# Fitting a helical minibinder to a bacterial PH domain protein

Let's begin with the starting design, a 63-residue minibinder whose three helices all touch the target, a PH (Pleckstrin Homology) domain-containing protein from Jatrophihabitans sp. GAS493.

Here is the target: MVCALTLFISISISKRRWSRIPTFVPAGGWGAVCVDARSRYAWRGMLLESSGLRLVTAKGMTVGTLSWRDIAETDVGAVTVANTVVSHVGLILTLKTGRTLQFLFPSPTTMMTYPSGLALRAASEIDRRRGAAIPSDFVWPQE

And here is the starting binder: MKSIVEIAVERELEAIRRGIEAAGGNPLFLEGYRQLEEAFAKSPLERRKKLIRAFFNWLEDNA

Folding the sequences together gives this model.
């Protein structure tokens, strides 16, 4: 009883706390709740804006920014949480300085799993906004 | 032996189809999915990731 009830209450509190993130997304922007894996399980809102990526607290306070020009590469791969042996599928940003930033994207329904689709979507949205061509010989259908 | 990334990317392909069907089964998007599935089947993991990301861009452009 305690474990299941505690888990349910914890999920509900997390969903409520982070429910404001969509309201901080600018028009034409994209946003998601994420975890900065290099700072253990540090929760952030990720907001993609015309000028770059902005990381915010649950209340919308900026804790970091990154211009699109600072990003050399995006990838989706195995992300190991700092000071653990735990890996999940997440977003890996390689900066022009050579530094990497690593993010996980919690499921909006459970807040405890990290579906790869959110990481893949975030990578797509980042590349779209920074003007990086996604290499493709493939032509998608029209009309 | 498949990595966690490879397994997750395979599952994501299935999730994309389900998402299109759940949203009403737009015929343009289903045709795009069929082409994605075909290209995905003959591609190594690194190409598969890029195909899905390109597909998401195409969906946004045509939504």
């Amino acid at each position: 009883m305690v474990c299941a009830l505690t888990l349910f209450i914890s999920i509900s509190i997390s969903k409520r706390r982070w429910s404001r993130i969509p309201t901080f997304v600018p028009a034409g922007g994209w946003g998601a709740v994420c975890v900065d894996a290099r700072s253990r399980y540090a929760w952030r809102g990720m907001l993609l804006e015309s000028s770059g990526l902005r990381l915010v607290t649950a209340k919308g306070m900026t804790v970091g920014t990154l211009s699109w020009r600072d990003i050399a590469e995006t990838d989706v791969g195995a992300v190991t949480v700092a000071n653990t042996v735990v890996s999940h599928v997440g977003l890996i940003l390689t900066l022009k300085t050579g530094r990497t930033l690593q993010f996980l994207f919690p499921s909006p329904t459970t807040m405890m799993t990290y579906p790869s689709g959110l990481a893949l979507r975030a990578a797509s949205e980042i590349d779209r906004r920074r003007g990086a061509a996604i290499p493709s010989d493939f032509v998608w259908p029209q009309e | 032996m498949k990595s966690i990334v490879e397994i997750a990317v395979e599952r994501e392909l299935e999730a994309i189809r389900r998402g299109i069907e759940a949203a009403g089964g737009n015929p343009l998007f289903l045709e795009g999915y069929r082409q994605l599935e075909e290209a995905f089947a003959k591609s190594p993991l690194e190409r598969r990731k890029k195909l899905i990301r390109a597909f998401f861009n195409w969906l946004e452009d045509n939504a």

Helix 1 of the binder rests on the target's strands around Ala78 and Val89, and helix 2 meets the target's loop from Phe138 to Glu143. Helix 3 spans the site, reaching from the target's Asp75, along a helix running from Ser116 to Arg128, over to Trp140.

All the structures we will discuss are computed, and the effect of each sequence change is inferred from those predictions, with nothing measured. Every mutation is in the binder, and each design is built on and compared with the best so far, which we call the baseline.

## 1. A8R and L28N

We start with A8R and L28N, which together give a poorer predicted binder. In helix 1, Arg8 keeps alanine's backbone hydrogen bond to the target's Ser116 and adds packing on Val89, but the binder's Ile4 loses the target's Ser87 and His88. In helix 2, Leu28 lies against the target's Pro141 and Glu143, while the polar Asn28 reaches only Glu143. Either loss could be responsible, and we keep the starting design.

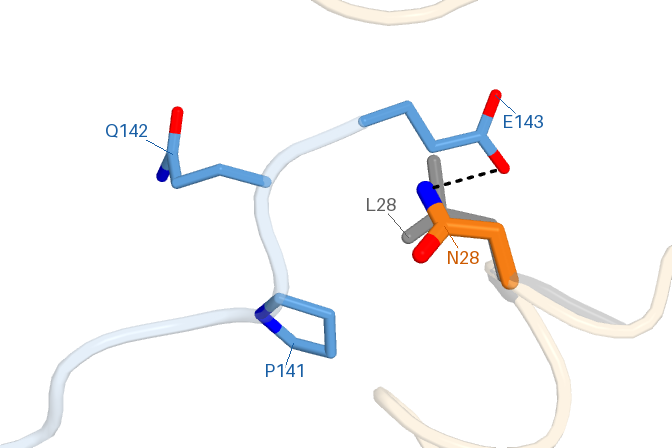
L28N beside the target's Pro141, Gln142 and Glu143, with the old side chain gray, the new one orange and target residues blue, as in every close-up. Only one of the repeated predictions is pictured each time, with dashes for its possible hydrogen bonds; a bond that most other predictions lack is treated as absent in the text.

## 2. V5A and G32A

With V5A and G32A, computed binding goes down sharply. In the baseline, Val5 of helix 1 covers the target's Gly77 and Ala78, and Gly32 of helix 2 just grazes Trp140 and Pro141. The mutations remove bulk at one spot and add it at the other, but the model cannot place this binder reliably, so we have no new contacts to read. Neither is kept.

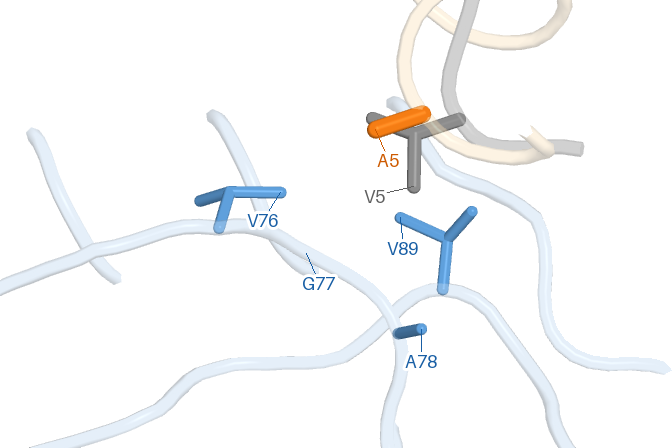
V5A near the target's Val76, Gly77, Ala78 and Val89.

## 3. I52P

I52P makes a far poorer predicted binder. Ile52 sits within helix 3, against the target's Leu120. Proline lacks the backbone NH that a helix needs for hydrogen bonding, so it probably distorts the helix as well as removing a hydrophobic contact. No dependable pose emerges, and the baseline stands.

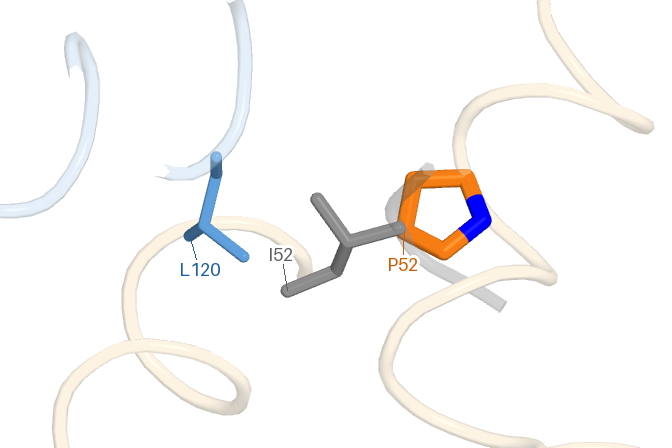
I52P opposite the target's Leu120.

## 4. N57Q

Next comes N57Q, and predicted affinity increases. Asn57, in helix 3, hydrogen bonds to the target's Ser124 and leans on Arg128. Glutamine offers the same amide on a chain one carbon longer: it bonds to the backbone of Ser124, keeps Arg128 and also touches Ile134. That extra reach seems to suit the space between the target's helix and loop. This becomes our baseline.

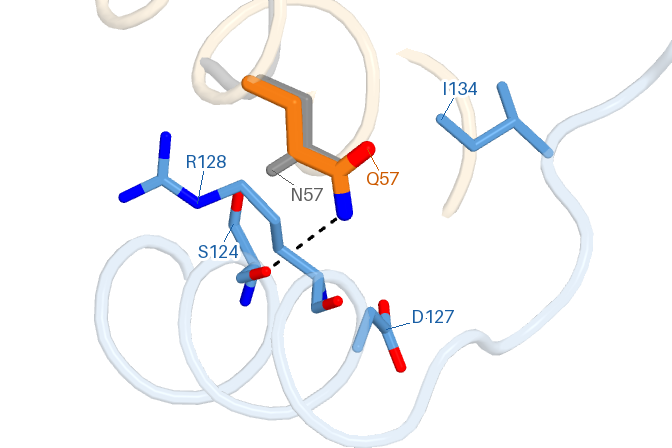
N57Q among the target's Ser124, Asp127, Arg128 and Ile134.

## 5. Q35M and W58F

The design carrying Q35M and W58F ranks higher. In helix 2, Met35 meets the target's Phe138 and Pro141 just as glutamine does, but with a nonpolar side chain. In helix 3, Phe58 preserves tryptophan's packing on the target's Trp140 and Pro141, while giving up a hydrogen bond to the Pro141 backbone. The binder's Leu28 also picks up the target's Gln142. Hydrophobic fit may matter more here than that bond, though we cannot divide the credit. Both mutations go forward.

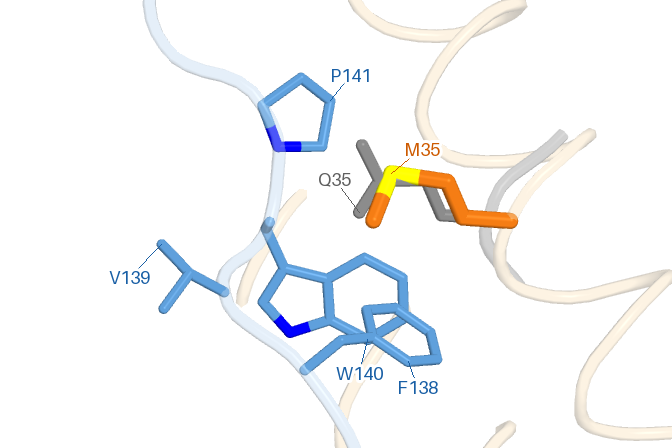
Q35M alongside the target's Phe138, Val139, Trp140 and Pro141.

## 6. E12M

For E12M, predicted affinity is much lower. Glu12, in helix 1, touches the target's Gly117 and Leu120 and hydrogen bonds to the Gly117 backbone. Methionine retains only Leu120, and the binder's Arg53 comes off that same leucine. A polar group may be preferred by this end of the target's helix, although one lost bond need not explain so large a drop. Glu12 stays.

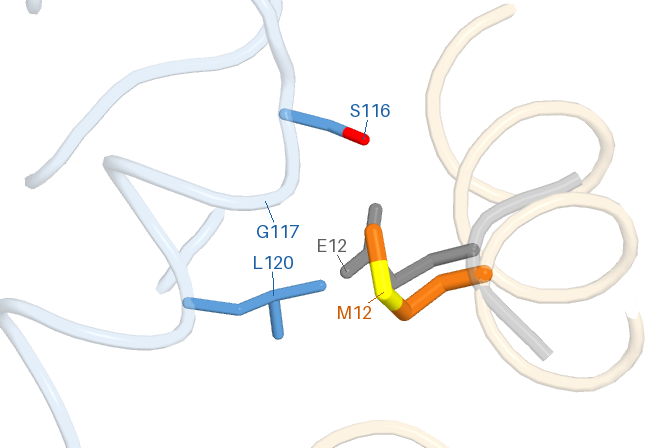
E12M facing the target's Ser116, Gly117 and Leu120.

## 7. R53V, F56Y and Q57L

Now we combine R53V, F56Y and Q57L in helix 3, and predicted affinity decreases steeply. Arg53 forms a salt bridge with the target's Asp127 and a hydrogen bond to the Thr74 backbone; short, uncharged valine makes neither. Phe56 contacts the target's Leu120, Arg121 and Ser124, but Tyr56 holds only Arg121. Leu57 still packs in place, without glutamine's hydrogen bonds. Losing so many polar links is a plausible cause, and we discard all three.

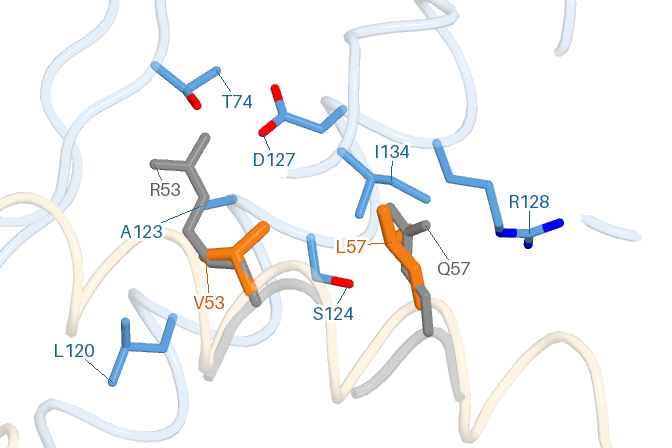
R53V and Q57L with the target's Thr74, Leu120, Ala123, Ser124, Asp127, Arg128 and Ile134.

## 8. A39G and K49M

Pair A39G with K49M, and the design ranks far lower. Ala39 in helix 2 rests on the target's Phe138, which glycine hardly reaches. Lys49 in helix 3 makes a salt bridge to the target's Asp75 and a hydrogen bond to the Val76 backbone. Methionine packs against Val76 and Leu120 but has no amino group for those bonds. Both changes could hurt, especially as glycine also tends to loosen helices. The baseline holds.

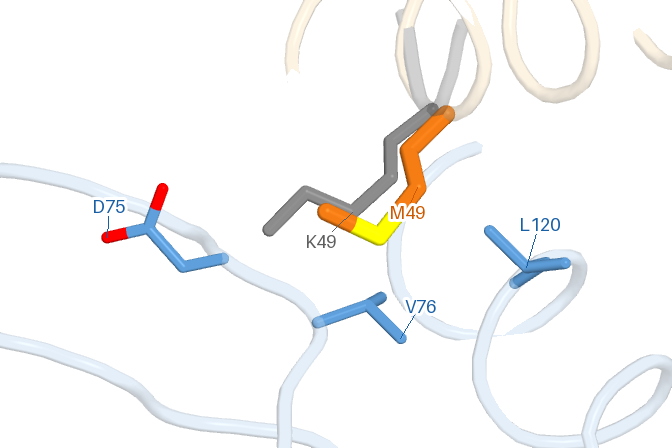
K49M next to the target's Asp75, Val76 and Leu120.

## 9. G32A

When G32A is made alone, computed binding goes down. Where glycine only brushes the target's Trp140 and Pro141, alanine presses on Pro141. So an added contact can come with a loss, perhaps because the loop needs the room that glycine leaves. The drop is milder than in design 2, suggesting that V5A contributes there, although the baselines differ. We keep glycine.

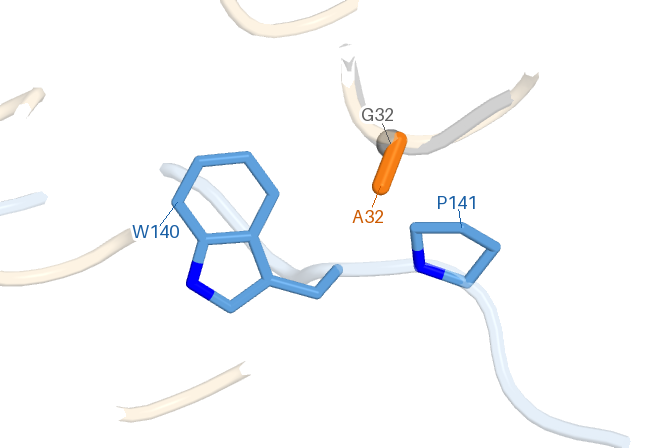
G32A beside the target's Trp140 and Pro141.

## 10. K49R

K49R ranks far lower than the baseline. Arginine preserves the positive charge that Lys49 presents to the target's Asp75, yet the complex no longer settles into a trustworthy pose. We can only infer that the broad guanidinium group fits poorly where lysine's compact tip reaches both Asp75 and the Val76 backbone. Lysine remains.

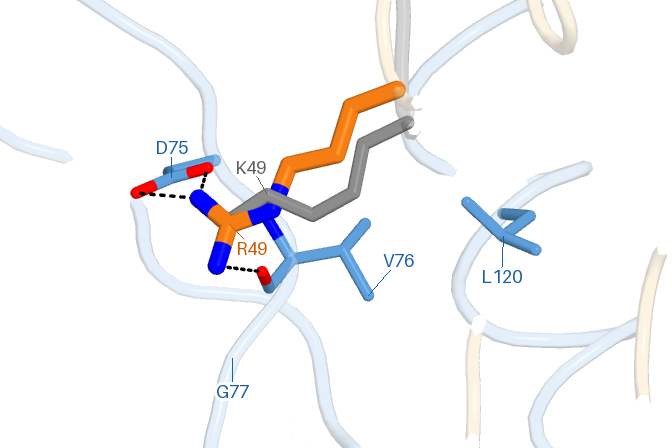
K49R near the target's Asp75, Val76, Gly77 and Leu120.

## 11. R53I, A54L and F58I

Taken together, R53I, A54L and F58I yield a much poorer predicted binder. Ile53 keeps packing on the target's helix but, like valine, gives up arginine's bonds to Thr74 and Asp127. Leu54 adds the target's Phe138 to alanine's contact with Ile134, while Ile58 keeps Trp140 and trades Pro141 for Phe138. Helix 2's contacts with the loop shift as well. The missing arginine echoes design 7, though neither design isolates it, and nothing is carried forward.

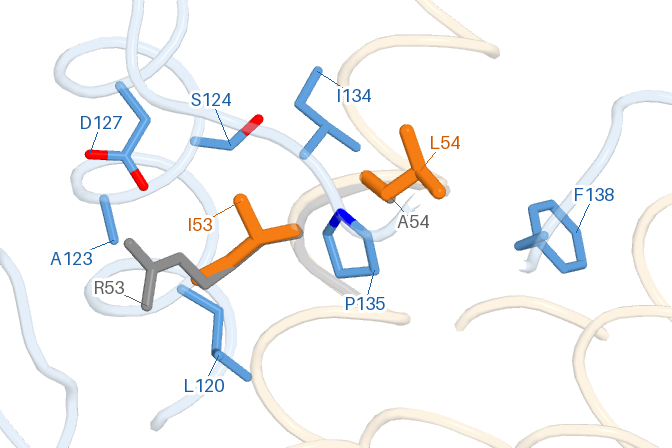
R53I and A54L with the target's Leu120, Ala123, Ser124, Asp127, Ile134, Pro135 and Phe138.

## 12. F29L, F55Y and F56L

With F29L, F55Y and F56L, predicted affinity is higher. Position 29, in helix 2, makes no lasting contact with the target in either form. Tyr55 lies on the target's Trp140 as phenylalanine does, and the smaller Leu56 keeps Leu120 and Ser124 while releasing Arg121. Elsewhere, the binder's Ile4 gains the target's Val89, and Glu12 loses its hydrogen bond to Gly117, so that bond is evidently dispensable here. The contacts do not clearly explain the gain. All three mutations enter the baseline.

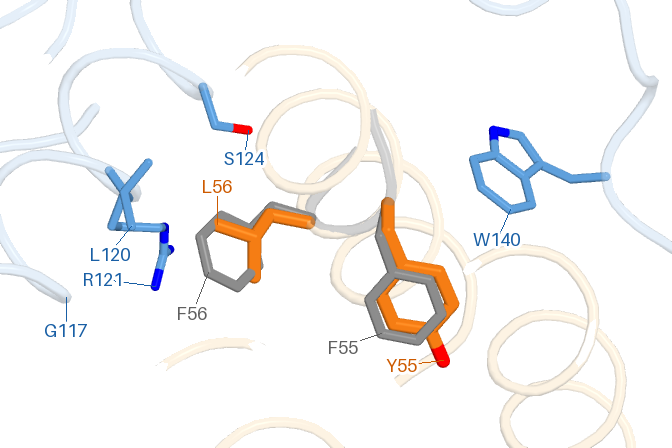
F56L and F55Y with the target's Gly117, Leu120, Arg121, Ser124 and Trp140.

## 13. I4M and K49Y

Next are I4M and K49Y, for which computed binding goes down a long way. Met4 keeps the target's Ser87 and His88 but loses isoleucine's hold on Ala78 and Val89. Tyr49 spreads over the target's Val76, Val89, Ser116 and Leu120 and hydrogen bonds to Ser116, at the price of lysine's bonds to Asp75 and Val76. The new contacts apparently cannot make up for the combined losses, so we stay with the baseline.

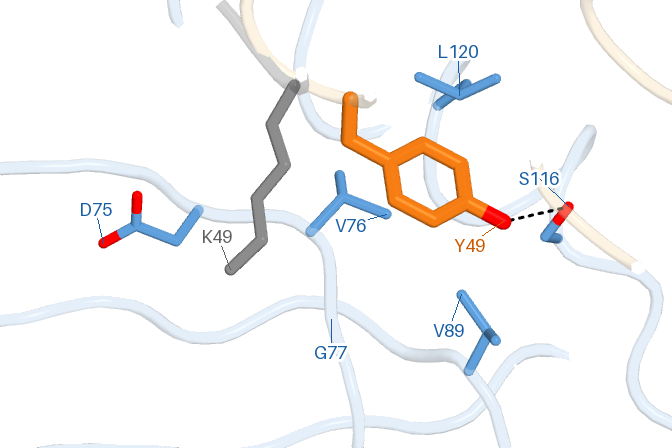
K49Y among the target's Asp75, Val76, Gly77, Val89, Ser116 and Leu120.

## 14. R47V, L51Y and L56D

Predicted affinity decreases greatly with R47V, L51Y and L56D. In the baseline, these helix 3 positions touch the target's Pro135, Phe138, and Leu120 with Ser124, respectively. The variant has no reliable pose. Putting aspartate's charge against Leu120 is likely to be costly, but the bulkier Tyr51 or shorter Val47 could also contribute. We keep none of them.

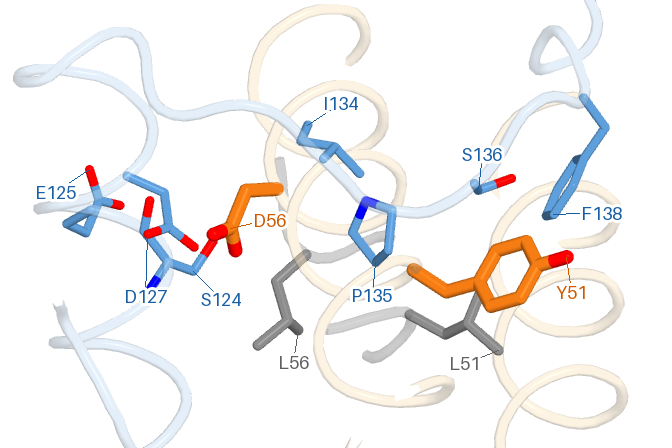
L56D and L51Y, with the variant laid onto the earlier design's pose, near the target's Ser124, Glu125, Asp127, Ile134, Pro135, Ser136 and Phe138.

## 15. L28K

L28K leaves predicted affinity about the same. Lysine's long chain preserves leucine's packing on the target's Pro141, Gln142 and Glu143, and its tip adds a salt bridge to Glu143. At the end of the target's chain, that pairing may be too exposed to water to be worth much. The baseline keeps leucine.

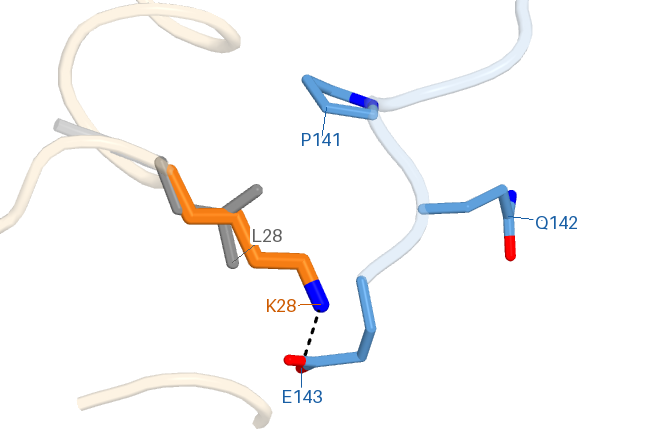
L28K along the target's Pro141, Gln142 and Glu143.

## 16. E60R

After E60R, computed binding is essentially unchanged. Glu60, near the end of helix 3, forms a salt bridge with the target's Arg121. Arg60 pairs with the target's Glu125 instead, but also approaches the like charges of Arg128 and Arg129. This mixed surface offers a partner for either charge, and the effects seem to balance. Glu60 is retained.

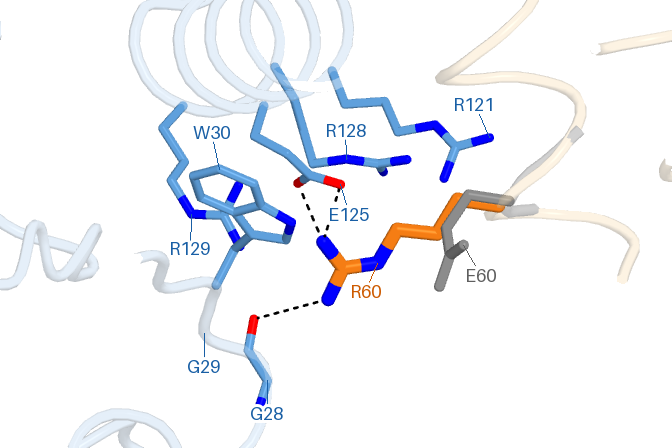
E60R with the target's Arg121, Glu125, Arg128 and Arg129.

## 17. E12Q, K50F and Q57N

The combination of E12Q, K50F and Q57N ranks much lower. Gln12 touches the target's Leu120 just as glutamate does. Phe50 packs on the target's Ala133, Ile134 and Pro135, a stretch that lysine only skims. Asn57 still bonds to the target's Ser124 but loses the backbone hydrogen bond with Arg128, and the binder's Lys49 stops packing on Val76. Undoing design 4 probably contributes, though the other mutations may share the cost. The baseline is unchanged.

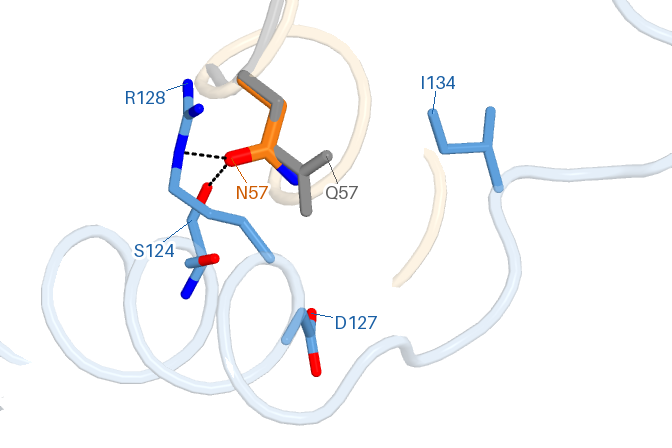
Q57N beside the target's Ser124, Asp127, Arg128 and Ile134.

## What this target wants

Design 12 is the best overall, carrying F29L, Q35M, F55Y, F56L, N57Q and W58F. It is a far better predicted binder than the start, with a confidently modelled interface.

Its sequence is: MKSIVEIAVERELEAIRRGIEAAGGNPLLLEGYRMLEEAFAKSPLERRKKLIRAYLQFLEDNA

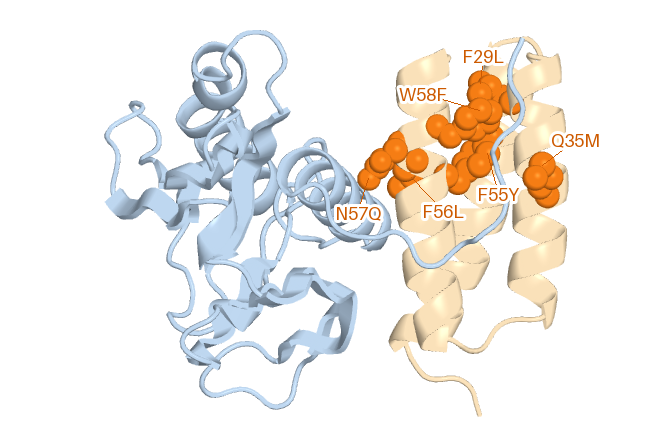
The final complex, with the target pale blue, the binder pale orange and the side chains that differ from the start as orange spheres.

The predictions favor precise polar contacts from helix 3: Lys49 for the target's Asp75 and Val76, Arg53 for its Thr74 and Asp127, and Gln57 for its Ser124 and Arg128. Single mutations support lysine over arginine at 49 and glutamine over asparagine at 57, while the case for Arg53 rests on combinations.

Around these, they favor well-fitted packing. The binder's Ile52 and Leu56 cover the target's Leu120, and Ile4 and Val5 cover its strands. The binder's Met35, Ala39, Tyr55 and Phe58 meet the loop bearing Phe138, Trp140 and Pro141, with Gly32 leaving room. Glutamate is preferred over methionine at binder position 12, whereas position 28 accepts leucine or lysine and position 60 either charge.

The predictions argue against proline within helix 3, added bulk at 32 and, less directly, aspartate at 56. Above all, they discourage trading the polar bonds of Lys49 and Arg53 for hydrophobic contact.